Reading a nanobody interface on a DUF3168 protein

The target is a bacterial protein containing DUF3168, a domain of unknown function. The sequence used here may be just one domain of a longer chain.

Target sequence: MVGYMTLADVKNALLGVLPGKVYHHFAATGAVAPYIVWAEDGQSGSLYGDGKMVKQVMEGTIDLFTKQEYDPLFSEIQHALNNAGIGFRLNSVQFEEDTQIFHHEWVWNIPMGV

The binder is a 124-residue nanobody, whose three variable loops are called CDR1, CDR2 and CDR3.

Starting binder: QVQLVESGGGLVQTGDSLRLSCAASGRTFSLRVMGWFRQAPGKERELVAAILTKGGVTYYADFAKGRFTISRDNAKNMLYLRMSSLKPEDTAVYYCAAATFRGDPSDPDLYAYWGQGTQVTVSS

This is the structural model for those sequences.
Amino acid sequence: MVGYMTLADVKNALLGVLPGKVYHHFAATGAVAPYIVWAEDGQSGSLYGDGKMVKQVMEGTIDLFTKQEYDPLFSEIQHALNNAGIGFRLNSVQFEEDTQIFHHEWVWNIPMGV
Amino acid sequence: QVQLVESGGGLVQTGDSLRLSCAASGRTFSLRVMGWFRQAPGKERELVAAILTKGGVTYYADFAKGRFTISRDNAKNMLYLRMSSLKPEDTAVYYCAAATFRGDPSDPDLYAYWGQGTQVTVSS
């Protein structure tokens, strides 16, 4: 059985794709595309034993910002998440006209210990 | 879409506290970041604080750290800014802002939705 994961596993998978341009929670001031922002959104599931939490599933999002509509980083992120055993789904693809930036959003899930 | 309405501004004395409120309505489920900006006369609009709508992680401008607290009531779709130890340089119009994705919280271009603003005046 595969053991539990941590938030660092999500971070490290993304750093493998785009070193130096991965931000937790908020992008740095003046960040320039391409870059990645990721965050934990909360617990999506839990298991209790004797009134104590013994297992949880953490859910969050990954946001990729690119100047190109079909940037290869899209596929590279999905590959990295698969290789790390991180569950994910593509949630949306958007184009922000004010900034001319393409935005891809995934939801990720990991099994976490308590 | 999303409408934002600020309230709670006014005239206060140096050292006073004040709580600003922002009511969000419409398609609020799509929001990822909310924030407070301020604009003093003759100055550019600047971030005061931001909060992730999920997870509740906060970000503060340097001038706000230790004096201001951003918070959110998810059930009521309310954003708050508690300001304490107010100084004359805090005098500005304060704006509630919201974004549908995460990014640089200090960049006004991140935020698609803005309130009309509420004036805060801090006298000597």
């Amino acid at each position: 059985m595969v053991g539990y994961m941590t938030l660092a596993d999500v971070k490290n998978a993304l750093l493998g794709v785009l070193p130096g341009k991965v931000y937790h929670h908020f992008a740095a001031t003046g960040a320039v595309a391409p870059y990645i922002v990721w965050a934990e959104d909360g617990q999506s599931g839990s298991l209790y034993g004797d009134g104590k939490m013994v297992k949880q599933v953490m859910e969050g999002t990954i946001d990729l910002f690119t100047k190109q509509e079909y940037d290869p980083l899209f596929s590279e992120i999905q590959h990295a998440l698969n290789n790390a055993g991180i569950g994910f789904r593509l949630n949306s693809v958007q184009f922000e006209e004010d900034t001319q930036i393409f935005h891809h959003e995934w939801v990720w899930n990991i099994p976490m210990g308590v | 879409q999303v409408q934002l309405v600020e309230s709670g501004g006014g005239l206060v004395q140096t050292g006073d506290s004040l709580r600003l409120s922002c009511a969000a309505s419409g398609r609020t489920f799509s929001l990822r970041v909310m924030g407070w900006f301020r604009q003093a006369p003759g100055k550019e609009r600047e971030l005061v604080a931001a909060i992730l709508t999920k997870g509740g992680v906060t970000y503060y401008a340097d001038f706000a750290k230790g004096r201001f607290t951003i918070s959110r009531d998810n059930a009521k779709n309310m954003l708050y800014l508690r300001m304490s130890s107010l100084k004359p340089e805090d005098t500005a119009v304060y704006y509630c802002a919201a974004a549908t994705f995460r990014g640089d919280p200090s960049d006004p271009d991140l935020y698609a939705y803005w309130g009309q603003g509420t004036q805060v005046t801090v006298s000597s």

The target's site has two parts: a loop running from H25 to G30, and a strand surface that includes V37, A39, E40, D41, G42, T61, D63, F65, H103 and E105. Numbering is sequential along each chain, with no antibody scheme applied. Every structure and binding effect here is computed rather than measured. Substitutions are always in the binder, and each variant is compared with its parent, the best design up to that point.

We begin in CDR3 with F101→Y + S106→T. F101 rests against the target's F65 and H103, while S106 only grazes target T29. In summary, predicted binding moves upward, and this variant becomes the parent. Y101 keeps both neighbours and also reaches target E96, whereas T106 still just brushes T29. Tyrosine preserves the aromatic ring and adds a polar tip, which plausibly suits a ring-lined patch with an acidic edge, although the two substitutions cannot be credited separately.

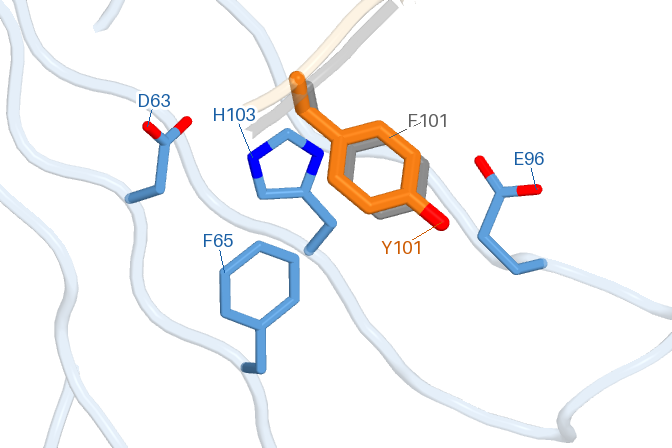
F101→Y beside target D63, F65, E96 and H103, with the old side chain gray, the new one orange and the target's residues blue. Throughout, dashed lines are the polar contacts of just the one model drawn; the description keeps to bonds found in a majority of the models.

Next comes V57→L + Y101→P. V57, in CDR2, lies against target H25, and Y101 against F65, E96 and H103. Following these substitutions, the modelled complex is far less stable, so the parent stands. L57 still meets H25, but the binder shifts: P101 sits by target F26 and V37 and makes a backbone hydrogen bond with A27, while binder R102 leaves V37 and A39. Proline removes the aromatic ring and restricts the backbone, and either could unseat CDR3.

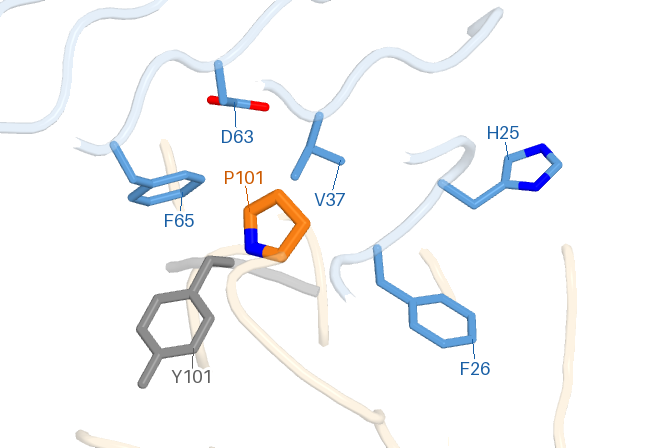
Y101→P with target H25, F26, V37, D63 and F65, the old binder laid onto the new pose.

V57→L + Y101→D + T106→S revisits the residue beside target H25, the ring on F65 and H103, and the light touch on T29. With the binder modified this way, its predicted affinity falls steeply, and the variant is dropped. The model finds no reliable placement, so there are no new contacts to read. Aspartate at 101 is a reasonable suspect, since it removes the ring and brings negative charge near target D63 and E96.

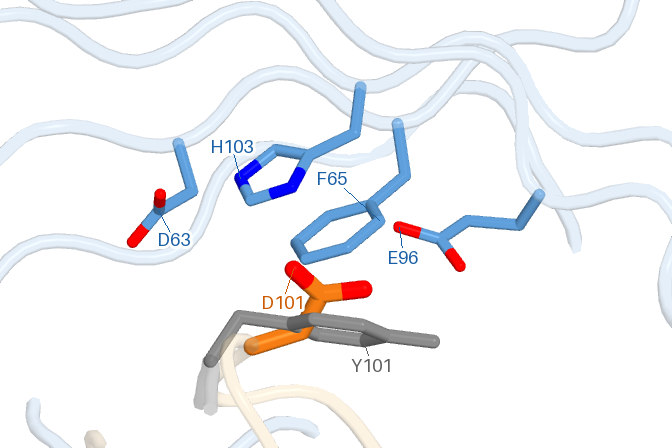
Y101→D near target D63, F65, E96 and H103.

In L52→R + Y101→R + D104→T, the tyrosine changes along with L52, which leans on target H25 and F26, and D104, which touches T29 and hydrogen-bonds to the backbone of G30. Modelling suggests much poorer binding, and the parent stays. Yet the new contacts look attractive: R52 forms a salt bridge with target D41, R101 forms another with E96, and T104 bonds to the backbone of A28. Meanwhile, position 101 loses target H103, and binder R102 leaves V37 and A39. Exposed salt bridges compete with water and may not repay that lost packing.

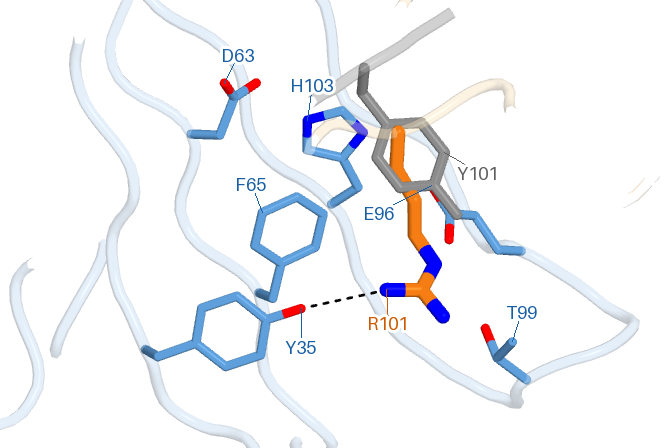
Y101→R among target Y35, D63, F65, E96, T99 and H103.

L52→D + R102→H replaces the leucine on target H25 and F26, and an arginine that covers V37 and A39, pairs with D41 and hydrogen-bonds to T61. My read of the prediction is that there is probably no real difference, so the parent is kept. D52 trades packing for a hydrogen bond to H25, and binder V33 now meets F26. H102 retains only the contacts with V37 and A39. The arginine's salt bridge therefore looks dispensable, unless gains and losses are cancelling.

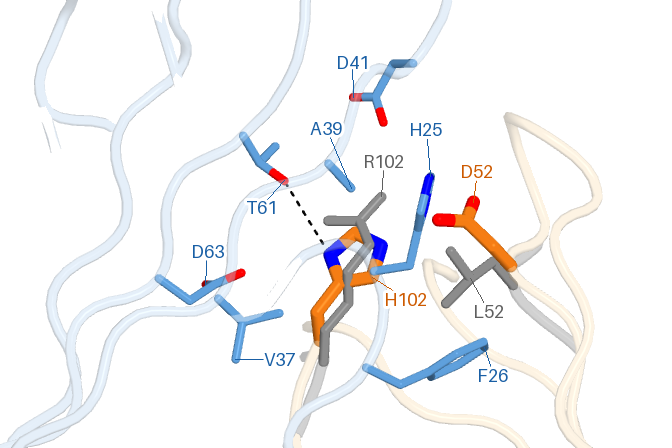
R102→H and L52→D with target H25, F26, V37, A39, D41, T61 and D63.

Now consider K54→H + D104→F. K54 lies against target D41, and D104 holds the loop at T29 and G30. Upon these substitutions, the complex is predicted to form far less readily, and neither is kept. No dependable arrangement of the two proteins emerges. Phenylalanine is bulky and its side chain cannot hydrogen-bond to the loop's backbone, which may explain the result, though removing the lysine's charge near D41 could also contribute.

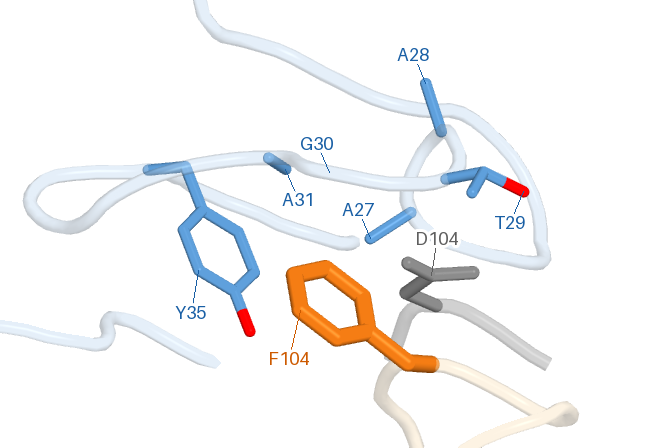
D104→F beside target A27, A28, T29, G30, A31 and Y35.

K54→R + P105→V alters the same lysine beside target D41, together with the proline that sits on F26. The computed direction for binding is downward, leaving the parent in place. Both new residues keep their predecessors' partners, and binder A50 loses touch with F26. The contacts explain little here. One possibility is that proline's rigidity helps shape CDR3 in a way valine cannot.

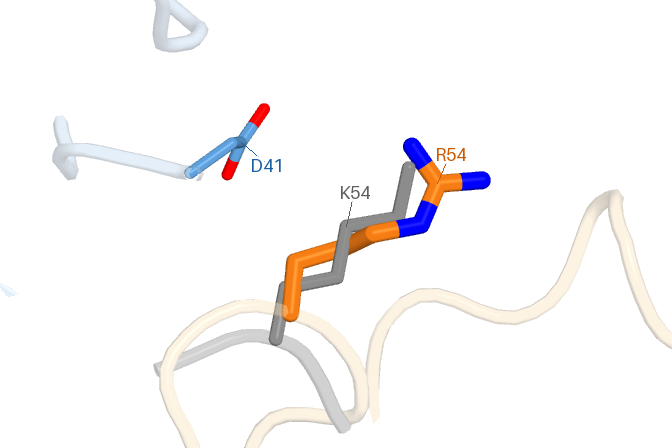
K54→R next to target D41.

G55→M + R102→H pairs a CDR2 glycine that has no lasting target contact with the arginine spanning target V37, A39, D41 and T61. After this change the modelled complex is more stable, and the variant becomes the parent. M55 lies along target E40 and D41. H102 keeps V37 and A39 and now hydrogen-bonds to both T61 and D63. Methionine probably adds useful surface where glycine offers none, while histidine combines compact packing with polar bonding. Because R102→H also appears in an earlier, neutral pair, M55 is the tempting explanation, but it is never tested alone.

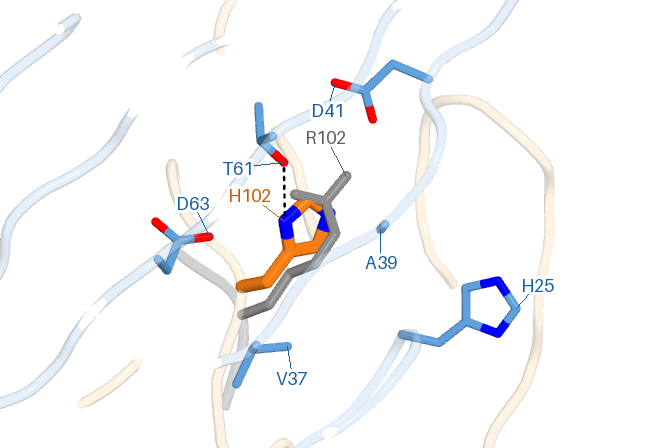
R102→H with target H25, V37, A39, D41, T61 and D63.

H102→K + P105→W changes that histidine, with its grip on target V37, A39, T61 and D63, and the proline on F26. Through these substitutions, expected affinity falls sharply, so both are discarded. K102 keeps A39 and T61 but loses V37 and D63, and W105 still meets F26. A positive charge is apparently no guarantee of pairing with a nearby aspartate. The flexible lysine may fill the space poorly, and tryptophan may disturb a turn that proline supports.

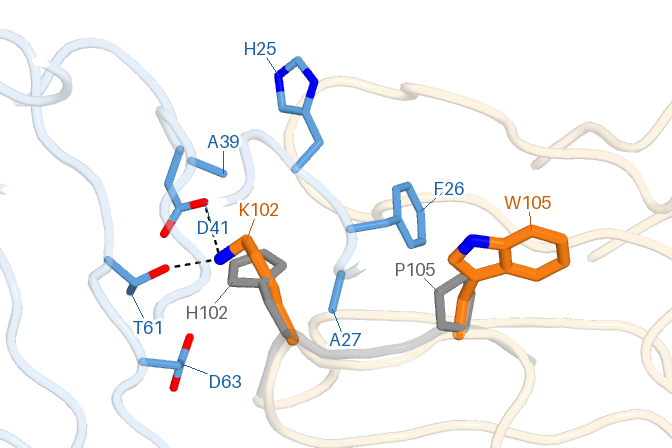
H102→K and P105→W with target H25, F26, A27, A39, D41, T61 and D63.

R32→W + G103→E + D109→M involves CDR1 as well as CDR3. R32 forms a salt bridge with target E105, G103 makes a backbone-to-backbone hydrogen bond with A27, and D109 touches T99. The calculation suggests far poorer binding, and the parent is unchanged. The binder cannot be placed with confidence. Glycine allows backbones to approach closely, so glutamate at 103 could obstruct the bond to A27, but the bulky W32 is also a candidate.

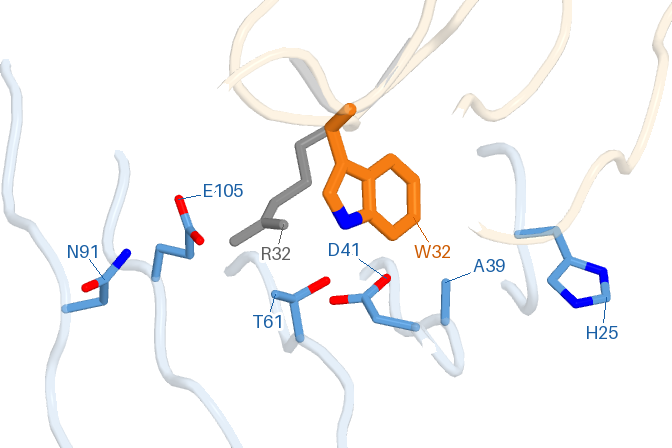
R32→W near target H25, A39, D41, T61, N91 and E105, the variant laid onto the earlier design's pose.

L52→D + T53→W returns to the leucine on target H25 and F26 and adds its neighbour, which makes no consistent contact. I read this prediction as probably no real change in affinity, and the parent remains. D52 again hydrogen-bonds to H25, with binder V33 meeting F26, while W53 finds no regular partner. Binder M55 gains H25, but the R32 salt bridge and a bond from H102 to target D63 disappear. Position 52 seems to tolerate a short polar residue, and extra bulk at 53 brings no evident benefit.

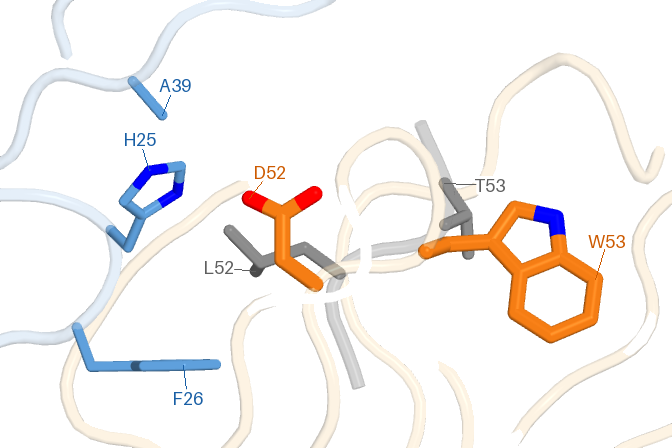
L52→D and T53→W with target H25, F26 and A39.

R32→K + D104→S + D109→S changes the arginine paired with target E105, the aspartate at T29 and G30, and the aspartate touching T99. With these substitutions, the complex is predicted to form more readily, making this variant the parent. K32 switches its salt bridge to target D41. S104 nestles against A27 and bonds to the backbone of A28, binder T106 gains a hydrogen bond to T29, and S109 has no persistent contact. The small serine may let the loops fit more closely, and shedding negative charge may suit this acidic target. Neither effect is isolated.

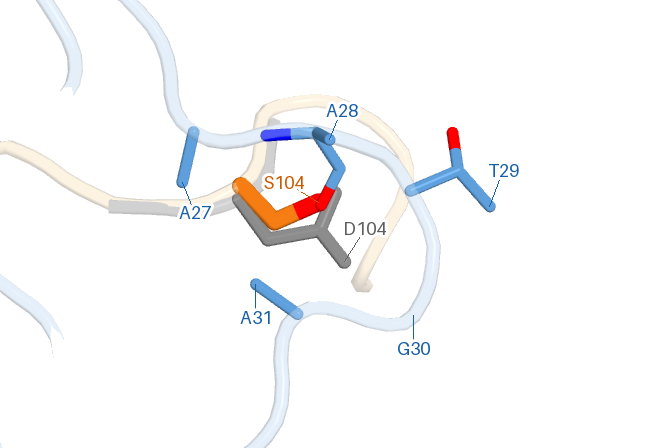
D104→S beside target A27, A28, T29, G30 and A31.

K54→P + V57→L stays within CDR2, where K54 touches target D41 and V57 now touches both H25 and F26. Overall, predicted binding heads downward, and the variant is set aside. P54 and L57 keep the same partners, so the contacts do not account for the loss. Proline may strain the loop, or leucine may fit less neatly than valine.

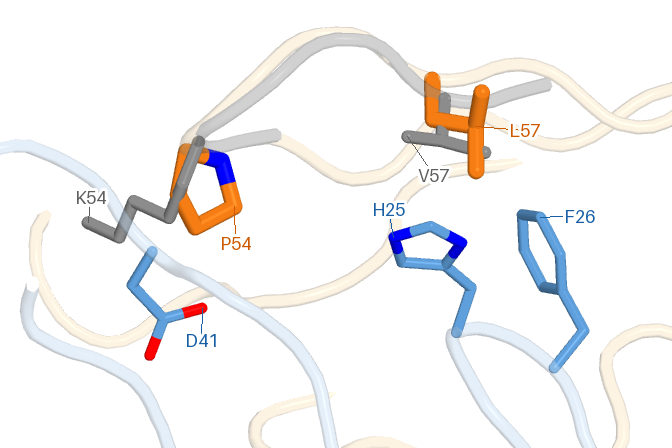
V57→L and K54→P with target H25, F26 and D41.

L52→E + Y101→P + S104→E replaces the leucine on target H25 and F26, the tyrosine on F65 and H103, and the serine at A27 and A28. The resulting complex is computed to be much less stable, so the parent holds. E52 keeps its neighbours and hydrogen-bonds to H25, but P101 loses F65. E104 lies along the target loop without the bond to A28, and binder T106 loses its bond to T29. The missing ring and the loosened hydrogen bonding are both plausible causes.

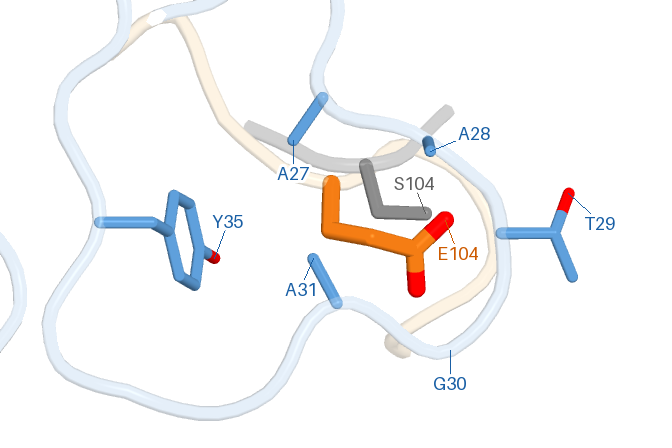
S104→E beside target A27, A28, T29, G30, A31 and Y35.

L52→W + Y101→Q + S104→K acts on those same positions, facing target H25 and F26, F65 and H103, and A27 and A28 respectively. Modified in this way, the binder drops far in predicted affinity, and nothing carries forward. The model settles on no trustworthy binding position. Glutamine lacks the aromatic face, and tryptophan and lysine could each crowd the target loop, so blame cannot be assigned.

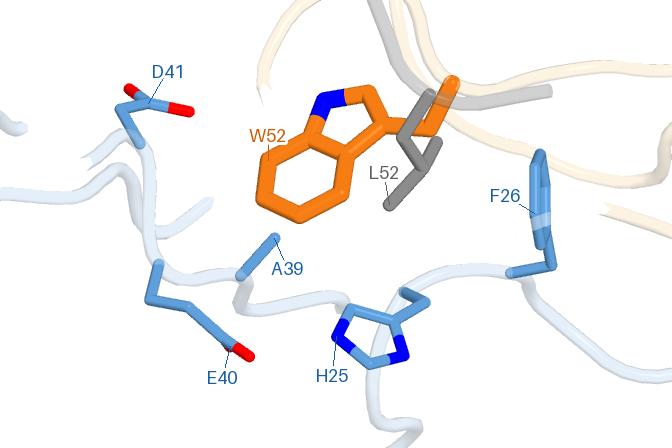
L52→W near target H25, F26, A39, E40 and D41.

Y101→V + S104→W leaves L52 alone, changing only the ring on target F65 and H103 and the serine bonded to A28. Modelling points to much poorer binding, and the parent is retained. V101 touches H103 but not F65. W104 contacts target T29, G30 and A31 and bonds to the backbone of A31, giving up A27 and A28. Valine is probably too short to replace the ring, and tryptophan's contacts farther along the loop do not appear to compensate.

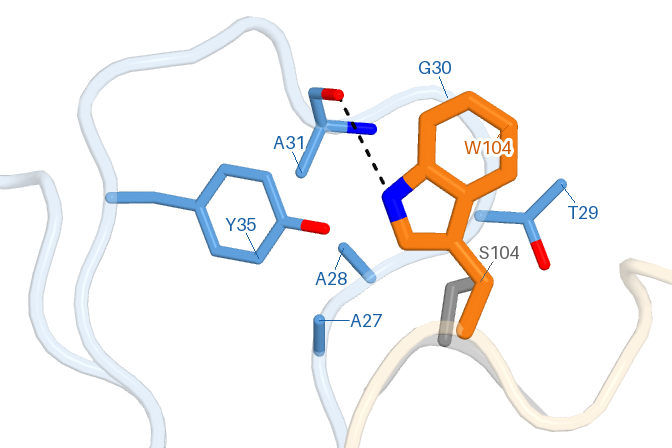
S104→W beside target A27, A28, T29, G30, A31 and Y35.

The best design overall carries R32→K + G55→M + F101→Y + R102→H + D104→S + S106→T + D109→S. It is predicted to bind far better than the starting nanobody, and its interface is modelled with confidence.

Final binder: QVQLVESGGGLVQTGDSLRLSCAASGRTFSLKVMGWFRQAPGKERELVAAILTKMGVTYYADFAKGRFTISRDNAKNMLYLRMSSLKPEDTAVYYCAAATYHGSPTDPSLYAYWGQGTQVTVSS

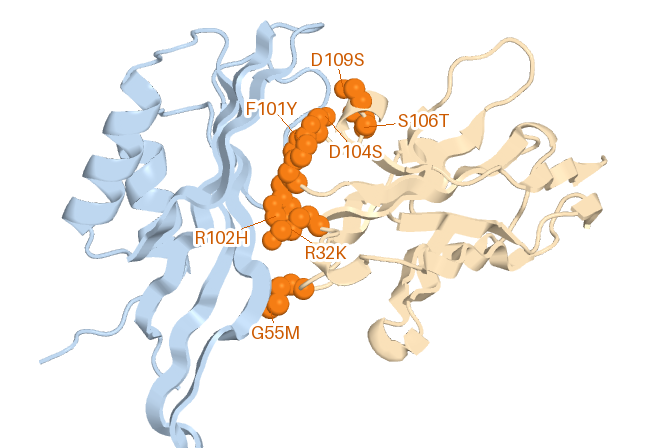
The whole final complex, with the target pale blue, the binder pale orange and the side chains that differ from the start as orange spheres.

What the predictions favor on this target is a closely fitted CDR3. Binder position 101 appears to need an aromatic ring against target F65 and H103: every variant without one fares far worse, though each also carries other substitutions. At 102, histidine or arginine covers V37 and A39, and histidine can bond to both T61 and D63. Along the target loop, the favored arrangement is G103 bonded to A27, a small polar residue at 104 bonded to A28, P105 on F26 and T106 bonded to T29.

Around that core, the predictions favor L52, V57 and Y59 against the target's H25–F26 pair, with aspartate tolerated at 52. They also favor K32 and K54 by the acidic D41, and M55 along E40 to G42. The things to avoid, with the caution that all were tested in combination, are large or long side chains at 104, replacing G103, K54 or P105, lengthening V57, and trading the aromatic packing at 101 for a salt bridge.